A tyrosine sat at the very end of the target chain, offering an antibody both an aromatic ring to pack against and a backbone to hydrogen bond with. The target was an EndoU nuclease from Pseudarcicella hirudinis, or possibly one domain of it.

Target sequence: MEHIVSGHMNGGSRVSSLKSLFPDYMSERQVNSAIRNAYKNVTEKLQTQGDRILLRGTTDSGLNIEMWLNTNTKTIETAYPIY

Starting antibody Fv: VH: QVQLQESGPGLVAPSQSLSITCTVSGFSLTSSHINWVRQPPGKGLEWLGMIASNGDTLYNSALKSRLSISKDNSKSQVFLKMNSLHTDDTARYYCARLENNTFDYWGQGTTVTVSS VL: DIVLTQSPASLSASVGETVTITCRASGNMYGVVAWYQQKQGKSPQLLVYYANTLADGVPSRFSGSGSGTQYSLKINSLQPDDFGSYYCQHMVYPRTFGGGTKLEIK

All structures and binding outcomes here were computed, and none was measured. Numbering is sequential along each chain. Binder residues carry VH or VL, and the rest belong to the target.

At the start, VH H33, M50 and L98 surrounded that tyrosine, Y83, while VH N100 and N101 bonded to its backbone. The VL loops covered the target's Y80 and its stretch from L21 to D24. Each variant was built on the template, meaning the best design so far.

The first variant changed D to E at VH position 56 and G to I at VL position 31, where neither old residue had a steady contact. Given these mutations, the binder was predicted to bind better, and it became the template. VH E56 hydrogen bonded to Y25, and VL I31 packed against Q49, R52 and W68. The longer side chains plausibly bridged gaps, though their contributions could not be separated.

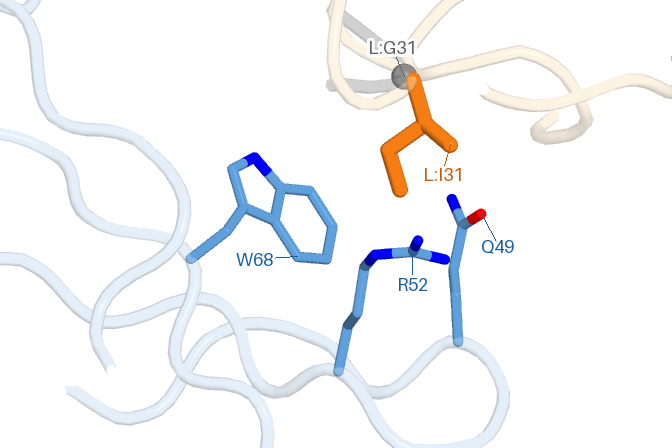
G to I at VL 31 near Q49, R52 and W68, with the old binder laid onto the new pose (old side chain gray, new orange, target blue). These views use one predicted model apiece and draw its polar contacts as dashes; the text goes by what most predictions agree on, which may be fewer bonds.

Next came S to A at VH 53, which had no steady contact, and N to R at VH 100, which bonded to R56 and the Y83 backbone. With these in place, predicted binding fell. The alanine gained nothing, and the arginine kept only the backbone bond. A positive charge near R56 may have been unwelcome.

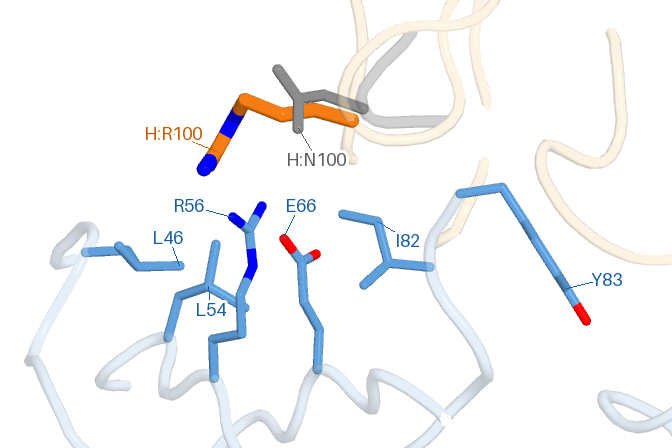
N to R at VH 100, with L46, L54, R56, E66, I82 and Y83.

Another variant paired N to Y at VH 100, the same partner of R56 and Y83, with H to V at VL 90, which grazed L21. Per the model, affinity dropped sharply. No reliable pose emerged, so contacts could not explain why.

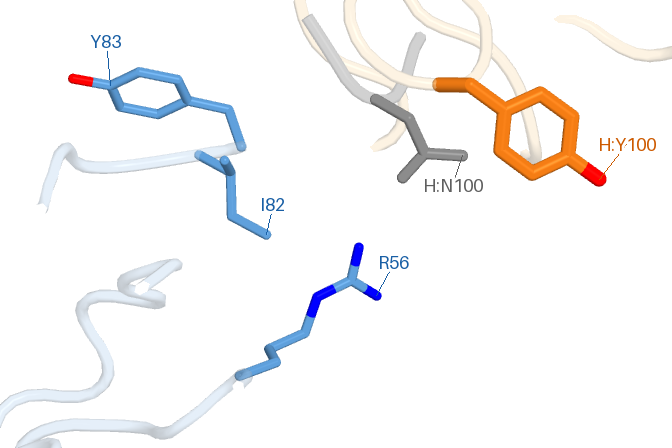
N to Y at VH 100, with R56, I82 and Y83.

N to R at VH 100 was then combined with Y to F at VL 30, which lay against E77 and T78, and N to S at VL 52, which bonded to Q49. This binder was expected to bind worse. The serine kept its bond and the phenylalanine touched L18 and T78, but the arginine had no steady partner, and VH L98 left Y83. A disturbed grip on the terminal tyrosine may have contributed.

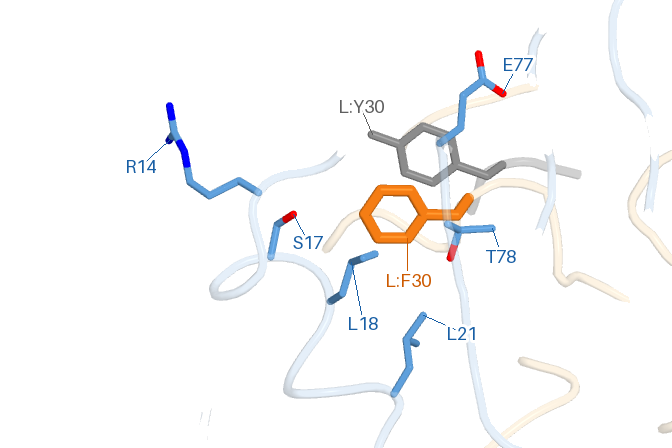
Y to F at VL 30, with R14, S17, L18, L21, E77 and T78.

N to R at VH 100 also appeared alongside A to I at VH 52, which brushed Y83, and V to Q at VL 32, which rested on Y80. Modelled binding stayed about level, and the template was kept. The isoleucine packed against Y83 and the glutamine added a hydrogen bond to Y80, while the arginine sat near R56. Charge repulsion may have offset the new contacts.

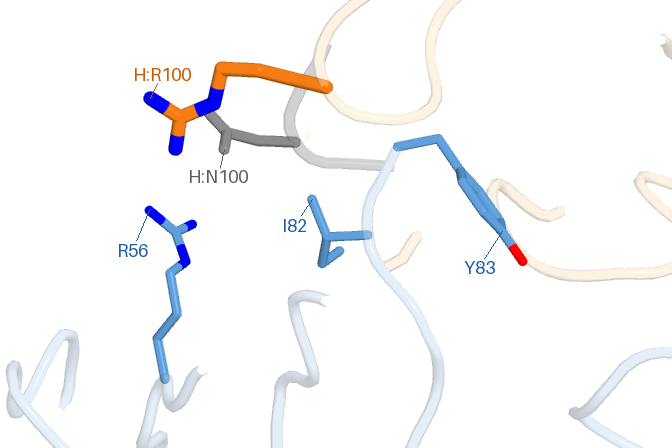
N to R at VH 100, with R56, I82 and Y83.

V to Q at VL 32, beside Y80, was next joined by S to A at VH 53, which lacked a steady contact, and R to Y at VL 95, which grazed Y83. The model indicated higher affinity, and all three entered the template. VL Q32 both packed against Y80 and hydrogen bonded to it, while the other two mutations added no contacts. Nearby, VL Y30 reached W68 and VL Y50 bonded to R56. Glutamine plausibly suited a tyrosine's mix of ring and hydroxyl, but its effect was not isolated.

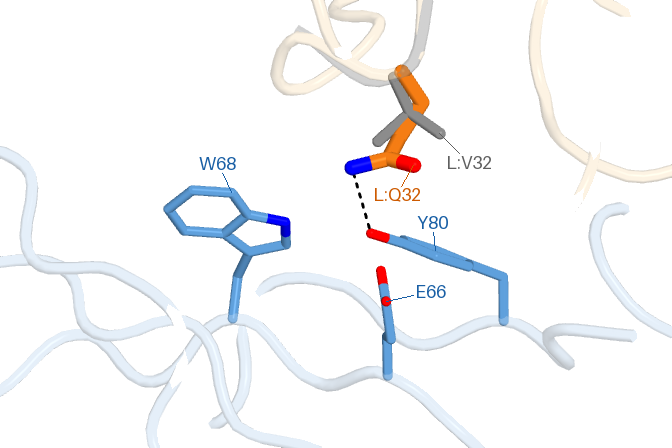
V to Q at VL 32 near E66, W68 and Y80, with the old binder laid onto the new pose.

The following variant changed L to W at VH 98, Y to K at VL 50 and Y to V at VL 93. The old residues respectively touched Y83, bonded to R56 and covered L21, F22 and P23. So altered, the binder was predicted to bind far worse. It could not be placed confidently on the target, leaving the cause unresolved.

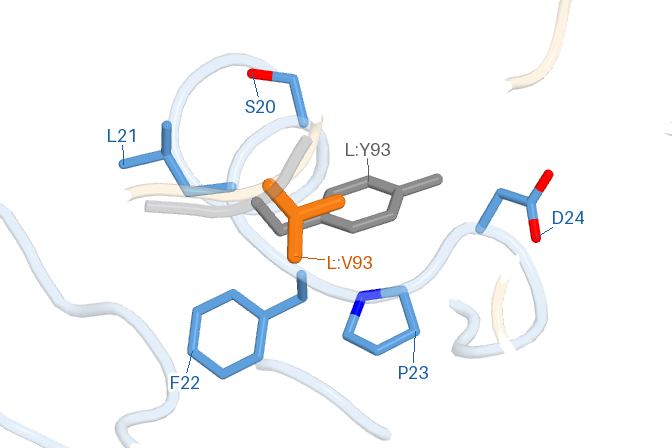
Y to V at VL 93 near S20 through D24, with the variant laid onto the earlier design's pose.

Three VL mutations came together: Y to F at position 30, which touched W68 and T78 and bonded to E77; I to R at position 31, which touched W68; and Y to H at position 93, over L21 through P23. Computed binding fell. The histidine kept the packing and bonded to the S20 and F22 backbones, but the phenylalanine lost the E77 bond and the arginine merely brushed Q47. Those losses, plus broken backbone bonds at P81 and Y83, probably outweighed the gains.

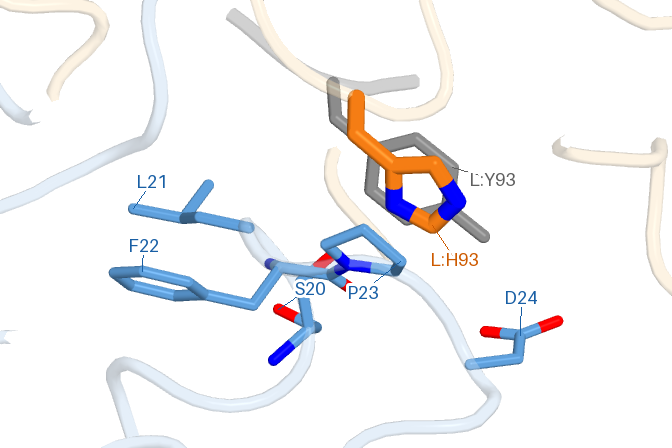
Y to H at VL 93, with S20 through D24.

L to Y at VH 98 and N to L at VH 100 replaced a packing partner and a backbone partner of Y83. Per the model, affinity was much lower. There was no trustworthy pose, so crowding around Y83 remained only a guess.

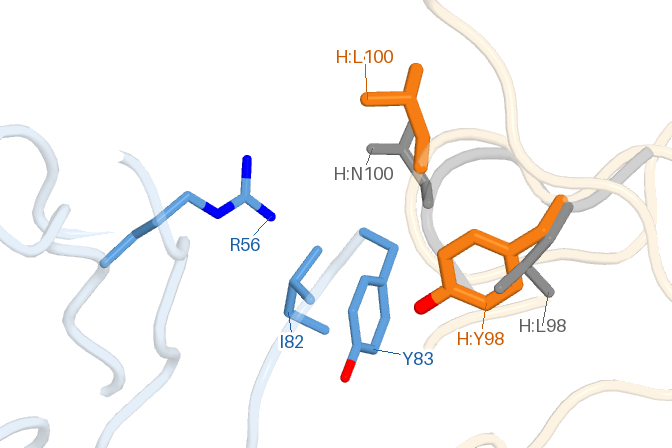
L to Y at VH 98 and N to L at VH 100, with R56, I82 and Y83.

Then came L to F at VH 58, which touched P23, and N to D at VH 100, on the Y83 backbone. The pair was predicted to weaken binding. Yet the old contacts survived, the phenylalanine reached Y83 and the aspartate formed a salt bridge with R56. The contacts did not account for this result.

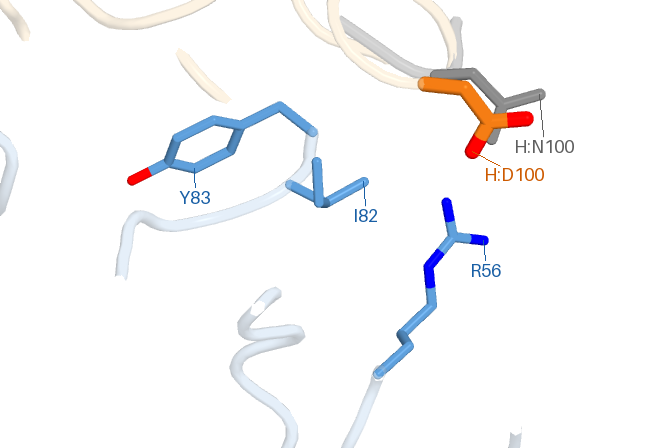
N to D at VH 100, with R56, I82 and Y83.

I to G at VL 31 and Q to L at VL 32 altered the partners of W68 and Y80. With both in place, predicted binding declined. Glycine made no steady contact, and leucine packed against Y80 without a hydrogen bond. This suggested that bulk at VL 31, polarity at VL 32, or both had been useful.

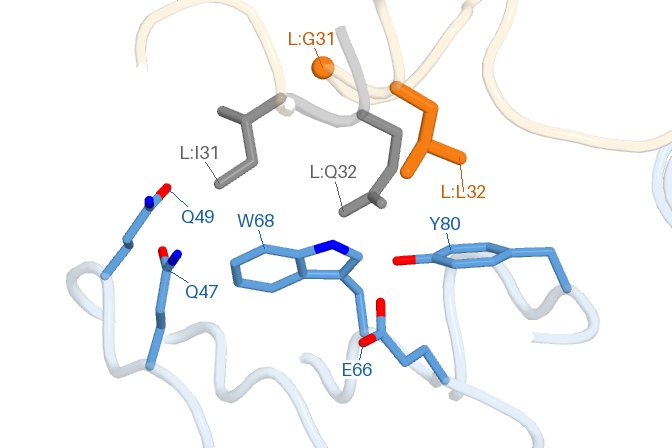
I to G at VL 31 and Q to L at VL 32, with Q47, Q49, E66, W68 and Y80.

Another variant combined N to L at VH 100, on the Y83 backbone, Y to Q at VL 50, bonded to R56, and Y to A at VL 93, over L21 through P23. The model pointed to lower affinity. Leucine kept the backbone bond, but glutamine found no steady partner and alanine only skimmed S20 and L21. Losing the two tyrosines' contacts was a likely cost.

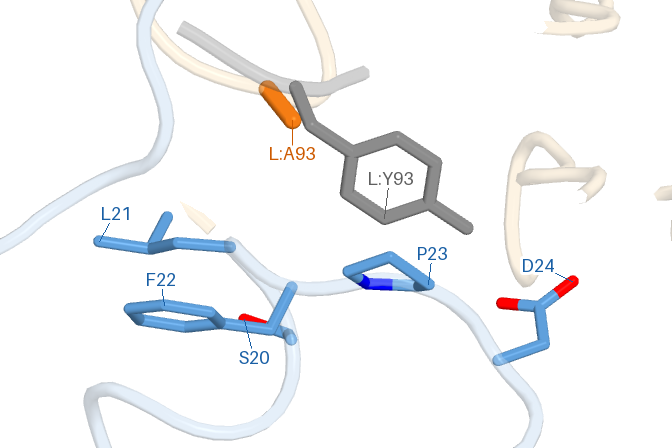
Y to A at VL 93, with S20 through D24.

Y to F at VL 93, over that same stretch, was paired with Y to R at VL 95, which grazed Y83. This binder was expected to bind less well. The arginine still grazed Y83, while the phenylalanine held only L21. The missing hydroxyl may have helped position the ring, although the arginine could also have mattered.

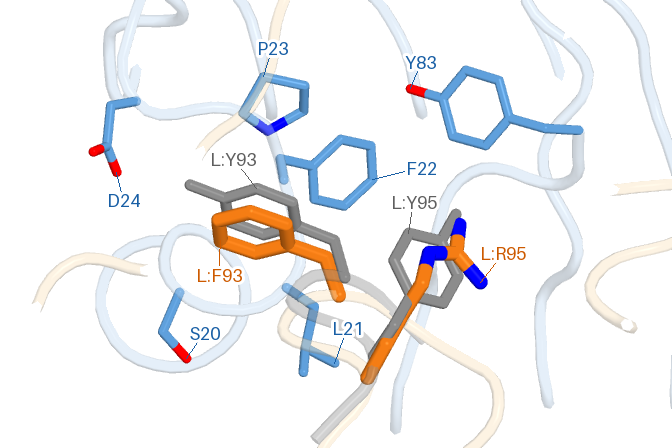
Y to F at VL 93 and Y to R at VL 95, with S20 through D24 and Y83.

Next, E to W at VH 56, L to Y at VH 58 and Y to D at VL 93 replaced the respective partners of Y25, P23 and the L21 to P23 stretch. Computed binding fell steeply. The tryptophan packed against P23 and Y25, and the tyrosine touched P23 and bonded to Y83, but the aspartate scarcely reached L21. A short, charged side chain probably suited that hydrophobic patch poorly.

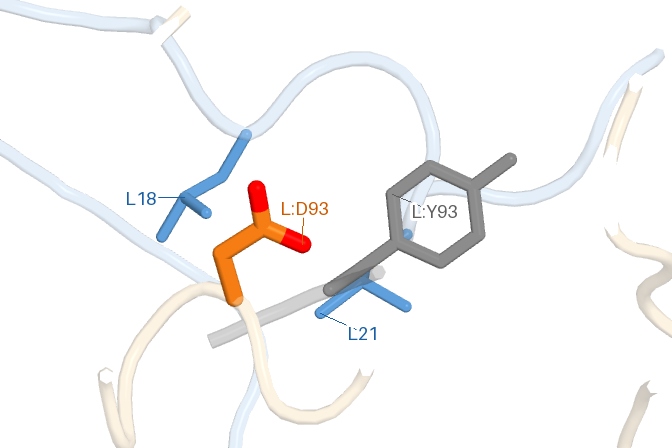
Y to D at VL 93 near L18 and L21, with the old binder laid onto the new pose.

A to I at VH 52, which had no steady contact in this template, came with L to G at VH 58, which touched P23. Per the model, affinity rose, and both mutations were kept. The isoleucine packed against Y25 and Y83, the glycine brushed P23 and D24, and VH E56 traded its Y25 hydrogen bond for packing. Removing the leucine may have let the isoleucine settle against both rings.

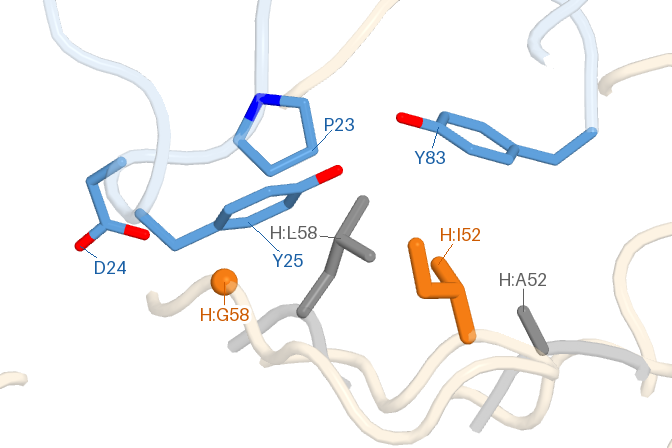
A to I at VH 52 and L to G at VH 58, with P23, D24, Y25 and Y83.

That variant was the best overall, with a confidently modelled interface and far better predicted binding than the start. It carried VH I52, A53, E56 and G58, and VL I31, Q32 and Y95.

Final design: VH: QVQLQESGPGLVAPSQSLSITCTVSGFSLTSSHINWVRQPPGKGLEWLGMIIANGETGYNSALKSRLSISKDNSKSQVFLKMNSLHTDDTARYYCARLENNTFDYWGQGTTVTVSS VL: DIVLTQSPASLSASVGETVTITCRASGNMYIQVAWYQQKQGKSPQLLVYYANTLADGVPSRFSGSGSGTQYSLKINSLQPDDFGSYYCQHMVYPYTFGGGTKLEIK

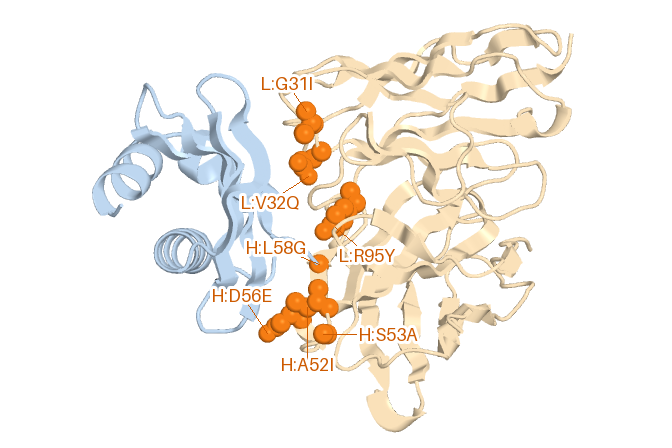
The final complex, with the target pale blue, the binder pale orange and side chains that differ from the start as orange spheres.

The predictions favored a binder that enclosed Y83 with the largely hydrophobic set of VH H33, M50, I52 and L98, and held its backbone with VH N100 and N101. Across W68, E77 and Y80, they favored a hydrogen-bonding tyrosine at VL 30, hydrophobic bulk at VL 31 and glutamine at VL 32. The stretch from L21 to D24 was best served by VL V92 and Y93, with VH K64 supplying a salt bridge to D24. Near Y25, the preferred design had glutamate at VH 56 and glycine at VH 58.

They argued against replacing VL Y93 or VH N100, or putting large aromatics at VH 98 or VH 58, although none of those mutations was tested alone. Extra contacts, even a salt bridge, did not guarantee better predicted binding.